# Side-chain swaps in a minibinder against ribosomal protein uL30

The target is large ribosomal subunit protein uL30 from Thermotoga neapolitana.

Target sequence: MPKKLKIKLVKSPIGYPWDQKDTVKRLGLRRMNQVVIKDDCPQIRGMIRKVRHLVEVEEVEEGGNEA

Starting binder sequence: SLFRDLLGDLEFQFEDSDDAEMQRIIRVMARNGGEDGYTASAELEDALEAAVARLARLIVAAEENGEDEQLRADYAFMFRRAREVLREVRRARQ

In silico complex, binder last:
């Protein structure tokens, strides 16, 4: 059953290494306090892990019980 | 590298903004540099000088307008980093 991840940018990426800023951008986070919804998959979780100090993450079960 | 980190900071802060001057600066920096390096051209040096000047003005404006502490700190950080990169570029062009 696919789950979703709710990801919020809670710390400024200014001054962090370029690759972390790039990861934030690739997650679709362009502004402070912006929230994005992503599929829960290994690629997305890997990206979150790289920037775990910049984001807050919540697992969301949307559409999980639908046929 | 300091150049790549600075470019990333400027892109994050300004790519969605209405600051046309910074948008132009970012474009010049991006075409003179990339993954792990840059071309220390006259064009790049001019863009970095413009970035230093623009960030100095933004710092003053942010203080006058009582802007958020984090925003002011971010501007100051980018200002110092831009001066460091400009020094690197100037030295490389000697």
């Amino acid at each position: 059953m696919p789950k979703k991840l709710k990801i919020k940018l809670v710390k400024s990426p200014i001054g962090y290494p370029w690759d972390q800023k790039d990861t934030v951008k690739r997650l679709g986070l362009r502004r402070m306090n912006q929230v994005v919804i992503k599929d829960d998959c290994p690629q997305i979780r890997g990206m979150i892990r790289k920037v775990r100090h910049l984001v807050e993450v919540e697992e969301v079960e949307e559409g999980g019980n639908e046929a | 590298s300091l150049f790549r980190d600075l470019l990333g900071d400027l892109e994050f802060q300004f790519e969605d903004s209405d600051d046309a001057e910074m948008q132009r600066i970012i474009r010049v920096m991006a075409r003179n540099g990339g993954e792990d390096g840059y071309t220390a051209s006259a064009e790049l040096e001019d863009a970095l000088e413009a970035a230093v000047a623009r960030l100095a003005r933004l710092i003053v404006a942010a203080e006058e307008n009582g802007e958020d502490e984090q925003l002011r700190a971010d501007y100051a950080f980018m200002f110092r980093r831009a001066r460091e990169v400009l020094r690197e570029v100037r030295r490389a062009r000697q």

All structures and binding outcomes here are computer predictions, not measurements.

## Mutant 1: F to W at position 12, I to T at 59, L to R at 71, A to S at 82

Predicted affinity for the target after these four swaps: improved. In the binder's first helix, F12 rests against target P13, I14 and R30. The larger W12 keeps those partners and also reaches target L9, V24, K25 and L29. The other three positions have no lasting target contact before or after, so the broader ring is the likeliest cause, though this mutant alone cannot establish that. All four swaps go into the working design.

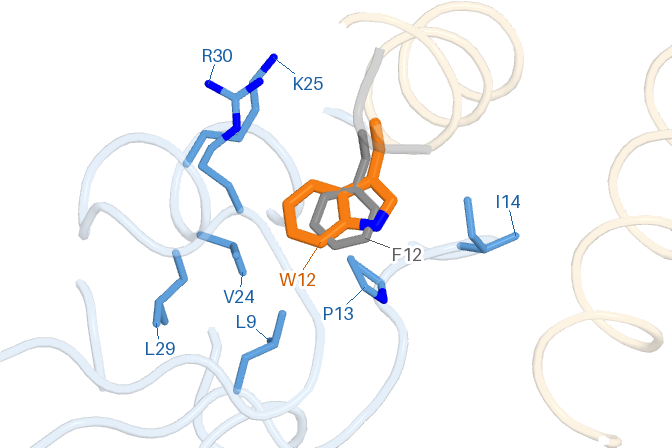
F to W at position 12, with the old side chain gray, the new one orange, and target L9, P13, I14, V24, K25, L29 and R30 blue. Throughout, dashed lines are the polar contacts of just the one model drawn; only those that persist from model to model count as bonds in the text.

## Mutant 2: R to H at position 81

This mutant is predicted to bind about as well as the working design. Neither R nor H at this site in the binder's fourth helix holds a contact with the target, which fits the lack of effect. R81 stays.

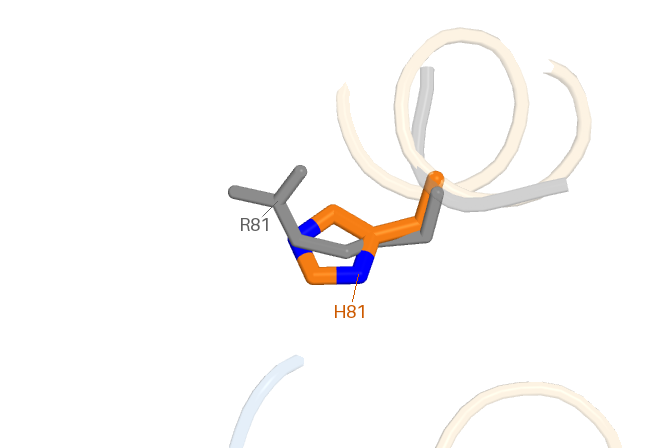
R to H at position 81, with no target residue near enough to draw.

## Mutant 3: D to M at position 9, W to I at 12

With these swaps, the binder is expected to bind far less tightly. Binder D9 lies against target I14 and K21, hydrogen-bonds to the G15 backbone and forms a salt bridge with K21. M lacks the carboxylate behind those polar links, and I offers much less surface than W12. No reliable bound structure emerges, and the two losses cannot be separated. Neither swap is kept.

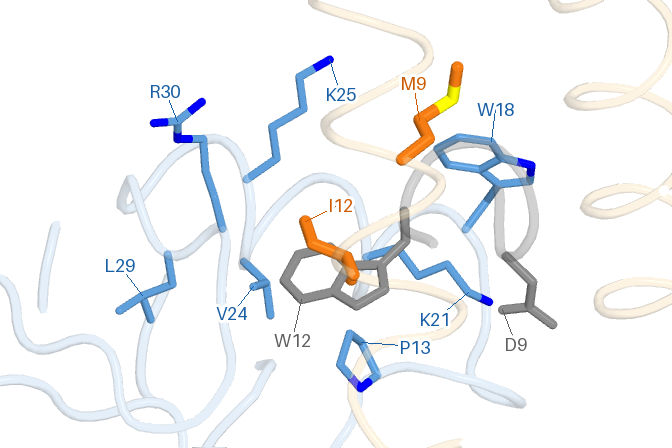
D to M at position 9 and W to I at 12, near target P13, W18, K21, V24, K25, L29 and R30.

## Mutant 4: D to L at position 9

D to L at position 9 is predicted to disfavor complex formation, and heavily so. The binder can no longer be placed on the target with any certainty. L is close to D in size but can neither pair with target K21 nor accept a hydrogen bond from G15, suggesting that this site depends on polar chemistry. D9 stays.

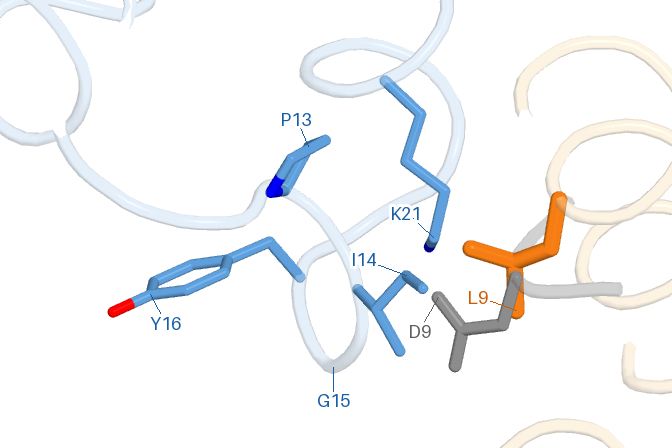
D to L at position 9, beside target P13, I14, G15, Y16 and K21.

## Mutant 5: W to V at position 12

What this swap does, basically, is sharply reduce predicted binding. No dependable binding arrangement remains. V is hydrophobic, but presumably much too short to span the patch that W covers, from target L9 and P13 across to V24 and K25. W12 stays.

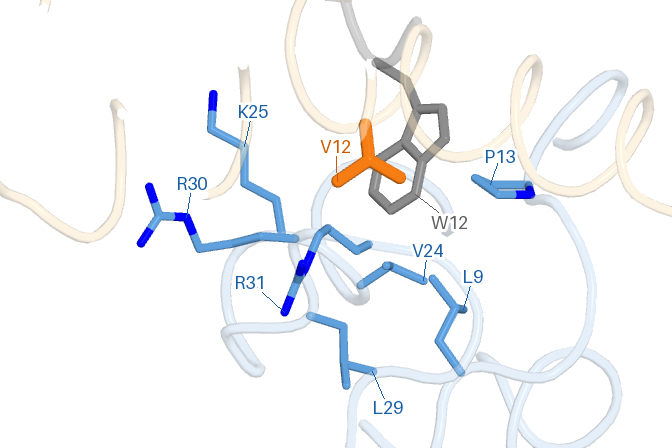
W to V at position 12, among target L9, P13, V24, K25, L29, R30 and R31.

## Mutant 6: D to E at position 9, Q to E at 13

Set against the working design, this mutant is predicted to be a far weaker binder. Yet binder E9 keeps the contacts of D9, including the links to target G15 and K21, and position 13 loses only a glancing touch on target I14. Binder F77 gains contact with I14, while binder R81 comes near the like-charged target K21.

That repulsion, or strain from fitting a longer acid, may contribute, but the contacts do not readily explain so large a drop. Both swaps are discarded.

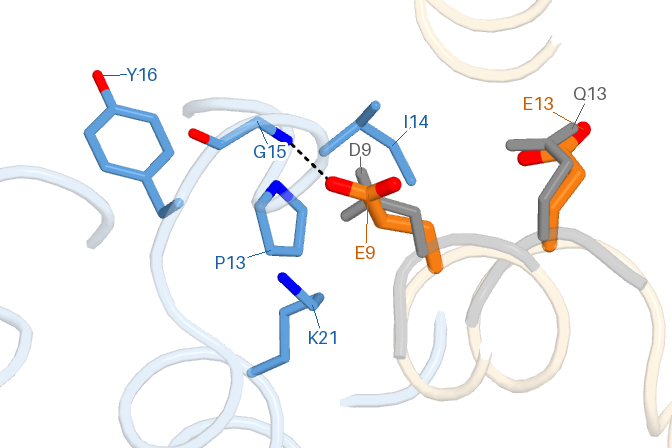
D to E at position 9 and Q to E at 13, with target P13, I14, G15, Y16 and K21.

## Mutant 7: E to D at position 11, E to R at 35

Computed affinity after these swaps: essentially unchanged. Binder D11 gains a salt bridge to target K25, loop position 35 gives up a faint touch on target W18, and binder F77 picks up target I14. The added bridge brings no net benefit, perhaps because binder E15 already pairs with K25. The working design stays as it is.

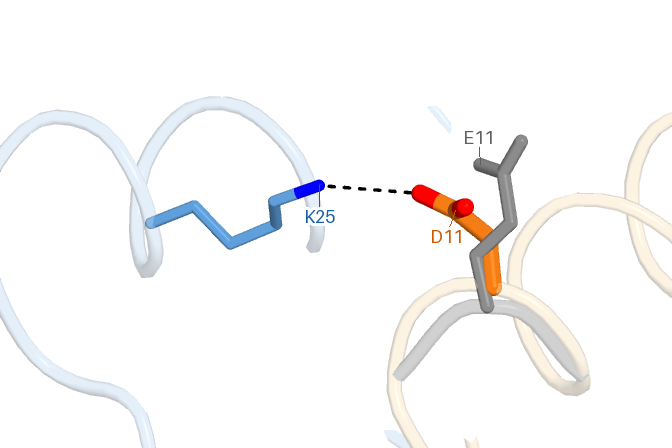
E to D at position 11, with target K25.

## Mutant 8: D to K at position 74, F to Y at 77

This mutant is predicted to bind much worse. In the working design, D74 hydrogen-bonds to target S12 and leans on I14, while F77 covers target G15. K reverses the charge and lengthens the side chain, and Y adds a hydroxyl to a ring lying against the target backbone. Either could explain why no credible complex is found. Neither is kept.

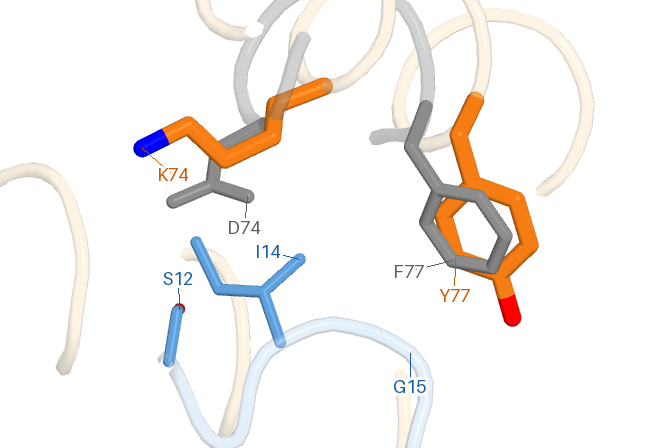
D to K at position 74 and F to Y at 77, with target S12, I14 and G15.

## Mutant 9: D to L at position 9, F to Q at 77

With this pair, the binder is expected to hold the target far more loosely, and its placement becomes uncertain. L9 again removes the acid that engages target G15 and K21. That swap is damaging enough alone in mutant 4, so little can be learned about Q77. Both are dropped.

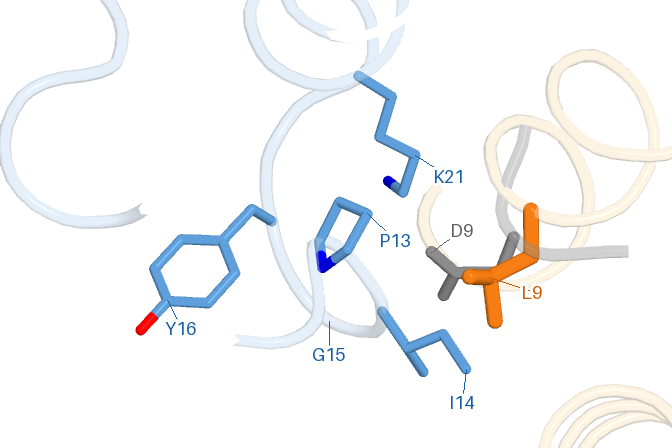
D to L at position 9, facing target P13, I14, G15, Y16 and K21.

## Mutant 10: D to W at position 5

D to W at position 5 is expected to disfavor complex formation. Binder D5 hydrogen-bonds to the backbone of target W18, and W5 trades that bond for contact with target G15. Elsewhere, binder R4 loses target W18, W12 exchanges target L29 for K21, and F77 gains target I14. The bulky ring seems to shift the interface without repaying the lost hydrogen bond. D5 stays.

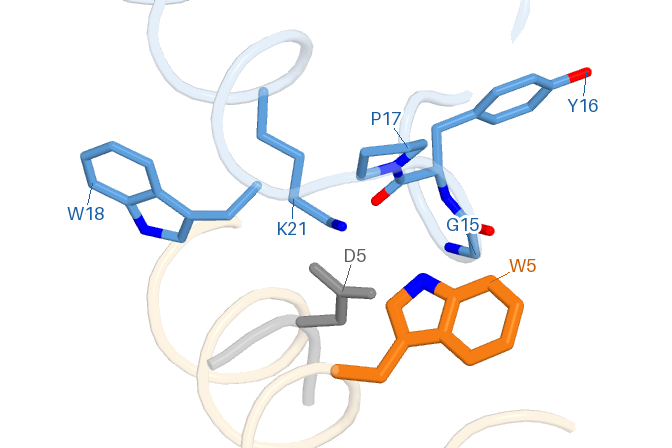
D to W at position 5, with target G15, Y16, P17, W18 and K21.

## Mutant 11: D to F at position 9, Q to T at 70

In essence, these swaps cut modelled binding severely, leaving no trustworthy bound structure. F cannot make the polar links of binder D9, in line with the other nonpolar replacements there. The shorter T may also lose the contact between binder Q70 and target S12, but its share is unknown. Neither is carried forward.

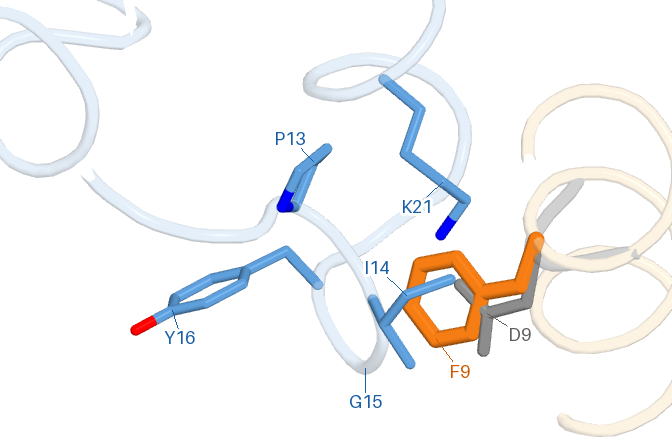
D to F at position 9, overlaid on the working design's pose, with target P13, I14, G15, Y16 and K21.

## Mutant 12: E to K at position 15, F to L at 77

Compared with the working design, this mutant is a much weaker binder in the prediction, with no settled position on the target. Binder E15, in a loop, forms salt bridges with target K25 and R30, so K would replace attraction with repulsion. That is a plausible cause, although L77 also removes the ring over target G15. Both swaps are set aside.

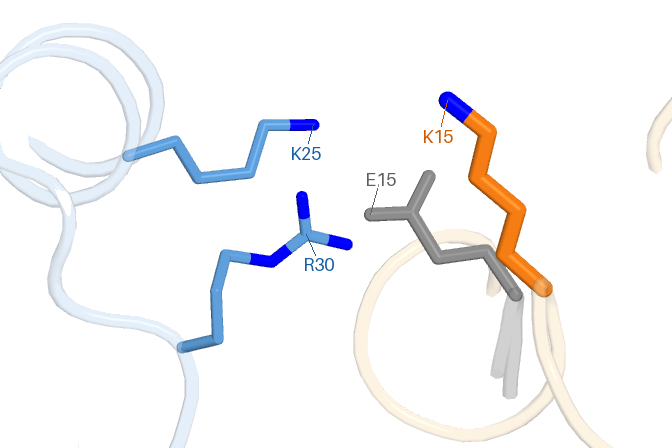
E to K at position 15, overlaid on the working design's pose, with target K25 and R30.

## Mutant 13: D to E at position 5, W to F at 12, Q to D at 70, F to H at 77

Predicted affinity after these four swaps: greatly reduced. Together they lengthen the acid bonded to target W18, shrink the ring at binder position 12, and alter the side chains against target S12 and G15. No convincing complex results, and no single swap can take the blame. None is kept.

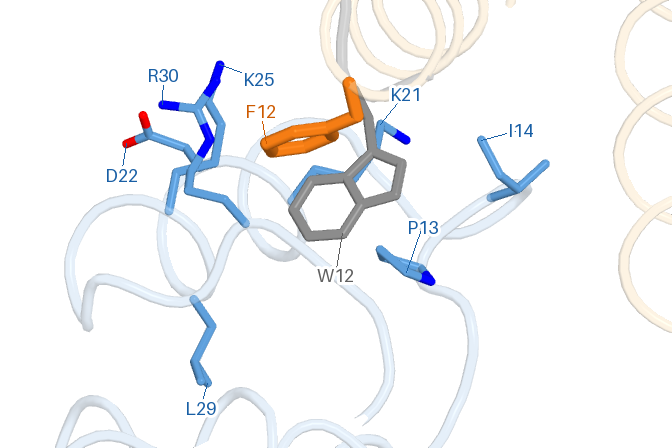
W to F at position 12, overlaid on the working design's pose, with target P13, I14, K21, D22, K25, L29 and R30.

## Mutant 14: W to F at position 12

The mutant with F restored is predicted to bind worse. Binder F12 holds target L9, P13, I14 and R30 but no longer reaches V24, K25 or L29. This isolates one swap from mutant 1 and supports the idea that the wider reach of W drives that gain. W12 stays.

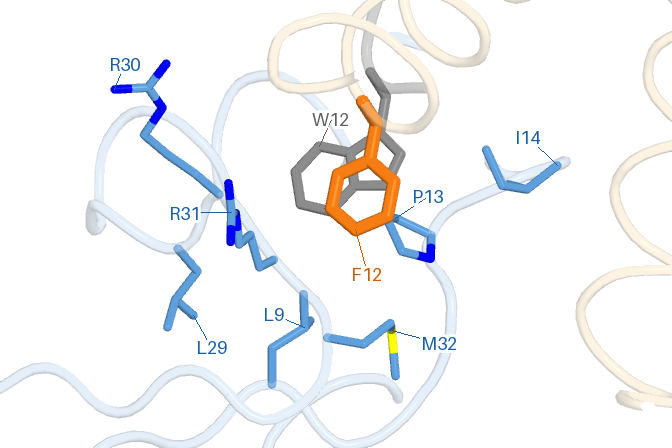
W to F at position 12, with target L9, P13, I14, L29, R30, R31 and M32.

## Mutant 15: F to T at position 77

With F to T at position 77, the binder is expected to bind more tightly. Where F lies on target G15, T sits against I14, and binder R81 now hydrogen-bonds to the G15 backbone. The smaller, branched side chain may let the fourth helix settle better against this target loop. Every earlier replacement of F77 comes paired with other swaps, so those losses do not show that the ring is needed. T77 joins the working design.

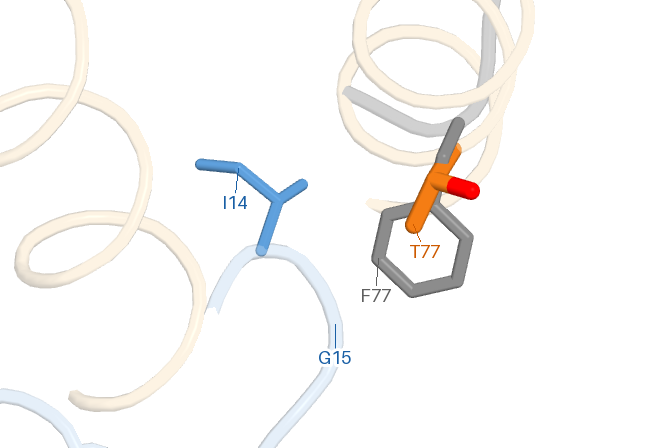
F to T at position 77, with target I14 and G15.

## Mutant 16: D to W at position 5, E to W at 15

These swaps are predicted to disfavor complex formation strongly, and no reliable placement is found. Binder D5 now touches target P17 as well as bonding to the W18 backbone, while E15 pairs with target K25 and R30. W5 alone hurts in mutant 10, and losing the salt bridges plausibly deepens the damage. Both acids stay.

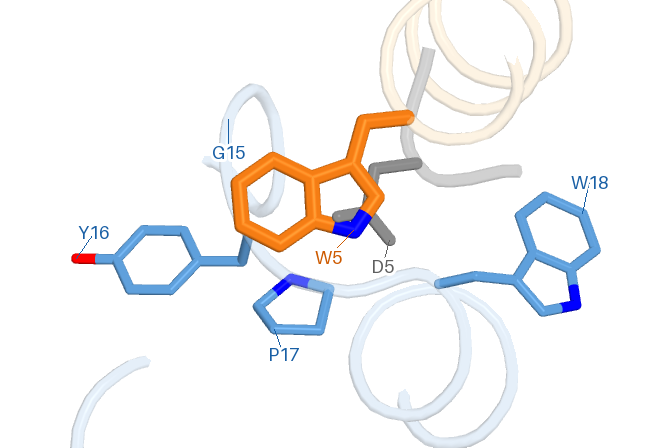
D to W at position 5, beside target G15, Y16, P17 and W18.

## Mutant 17: W to F at position 12, alongside T77

What W to F does here, basically, is reduce predicted binding again. As in mutant 14, the smaller ring loses target V24, K25 and L29. The preference for W thus holds with either F or T at binder position 77, and W12 is retained.

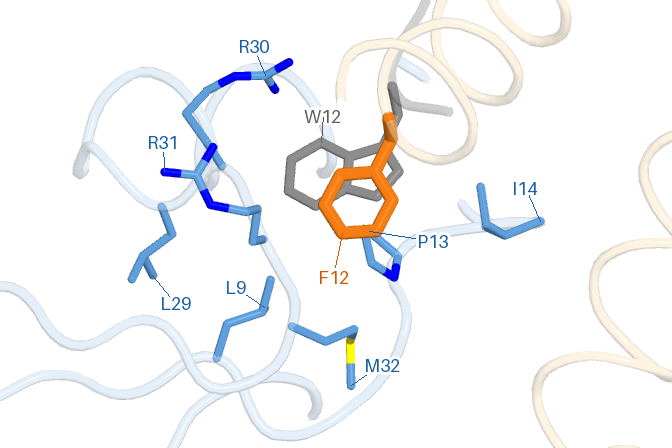
W to F at position 12, among target L9, P13, I14, L29, R30, R31 and M32.

## Mutant 18: F to H at position 79

Set against the working design, this mutant is computed to be a roughly equivalent binder. Position 79 neighbors interface residues in the binder's fourth helix, but neither F nor H consistently meets the target. F79 stays.

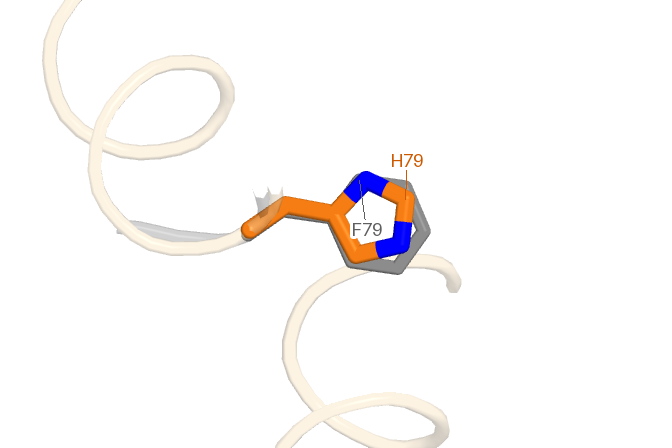
F to H at position 79, with no target residue close enough to show.

## Mutant 19: G to Q at position 33, R to H at 81

Predicted affinity after these two swaps: improved. Binder R81 lies against target G15 and hydrogen-bonds to its backbone, but also holds a positive charge near target K21. The mostly neutral H81 only grazes G15, so relief of repulsion may outweigh the lost bond. That would fit mutant 2, where R81 is not engaged and the same swap makes little difference.

Binder loop position 33 has no lasting target contact as G or Q, but an indirect effect cannot be excluded, so neither swap gets sole credit. Both enter the working design.

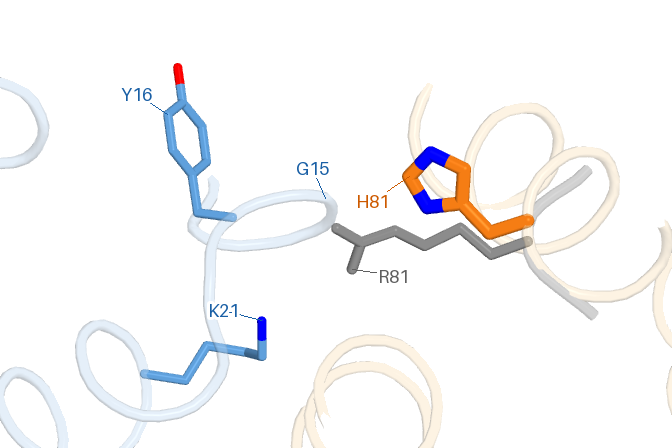
R to H at position 81, with target G15, Y16 and K21.

## The final design and what the target wants

Mutant 19 is the best design overall, predicted to bind far better than the start and with a confidently modelled interface. It carries W12, Q33, T59, R71, T77, H81 and S82.

Final binder sequence: SLFRDLLGDLEWQFEDSDDAEMQRIIRVMARNQGEDGYTASAELEDALEAAVARLARLTVAAEENGEDEQRRADYATMFRHSREVLREVRRARQ

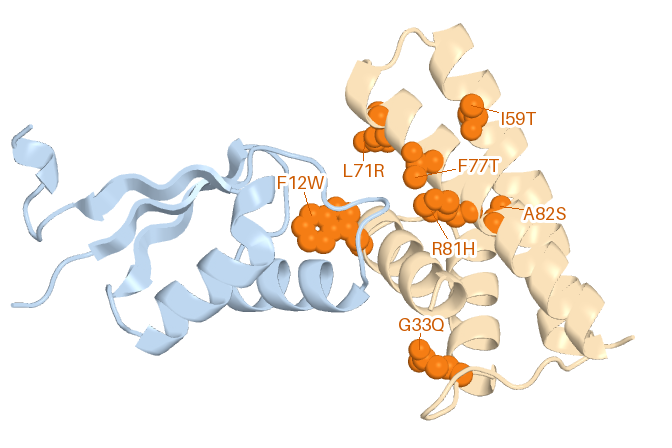
The final complex, with the target pale blue, the binder pale orange and side chains that differ from the start as orange spheres.

The predictions favor a binder that grips the target loop from S12 to G15 with two helices and offers acids to the nearby basic residues. The clearest preferences lie in the binder's first helix. Position 12 wants a broad aromatic ring reaching from target L9, P13 and I14 to V24, K25 and R30: W does better than F and far better than V. Position 9 wants D, which engages both the target G15 backbone and K21. Every mutant replacing it fares much worse, though only L is tested alone. Position 5 favors D, bonded to the target W18 backbone, over a bulky W.

Binder E15 pairs with target K25 and R30, and binder D16 with R30. Binder R4 rests on target W18, while Q70, D74 and M78 cover target S12 and I14. These contacts seem worth preserving, although none is tested in isolation. At binder position 77, a small T against target I14 is preferred to F.

The predictions argue against replacing interface acids with hydrophobic or basic side chains, shrinking W12 and, more tentatively, placing positive charge near target K21.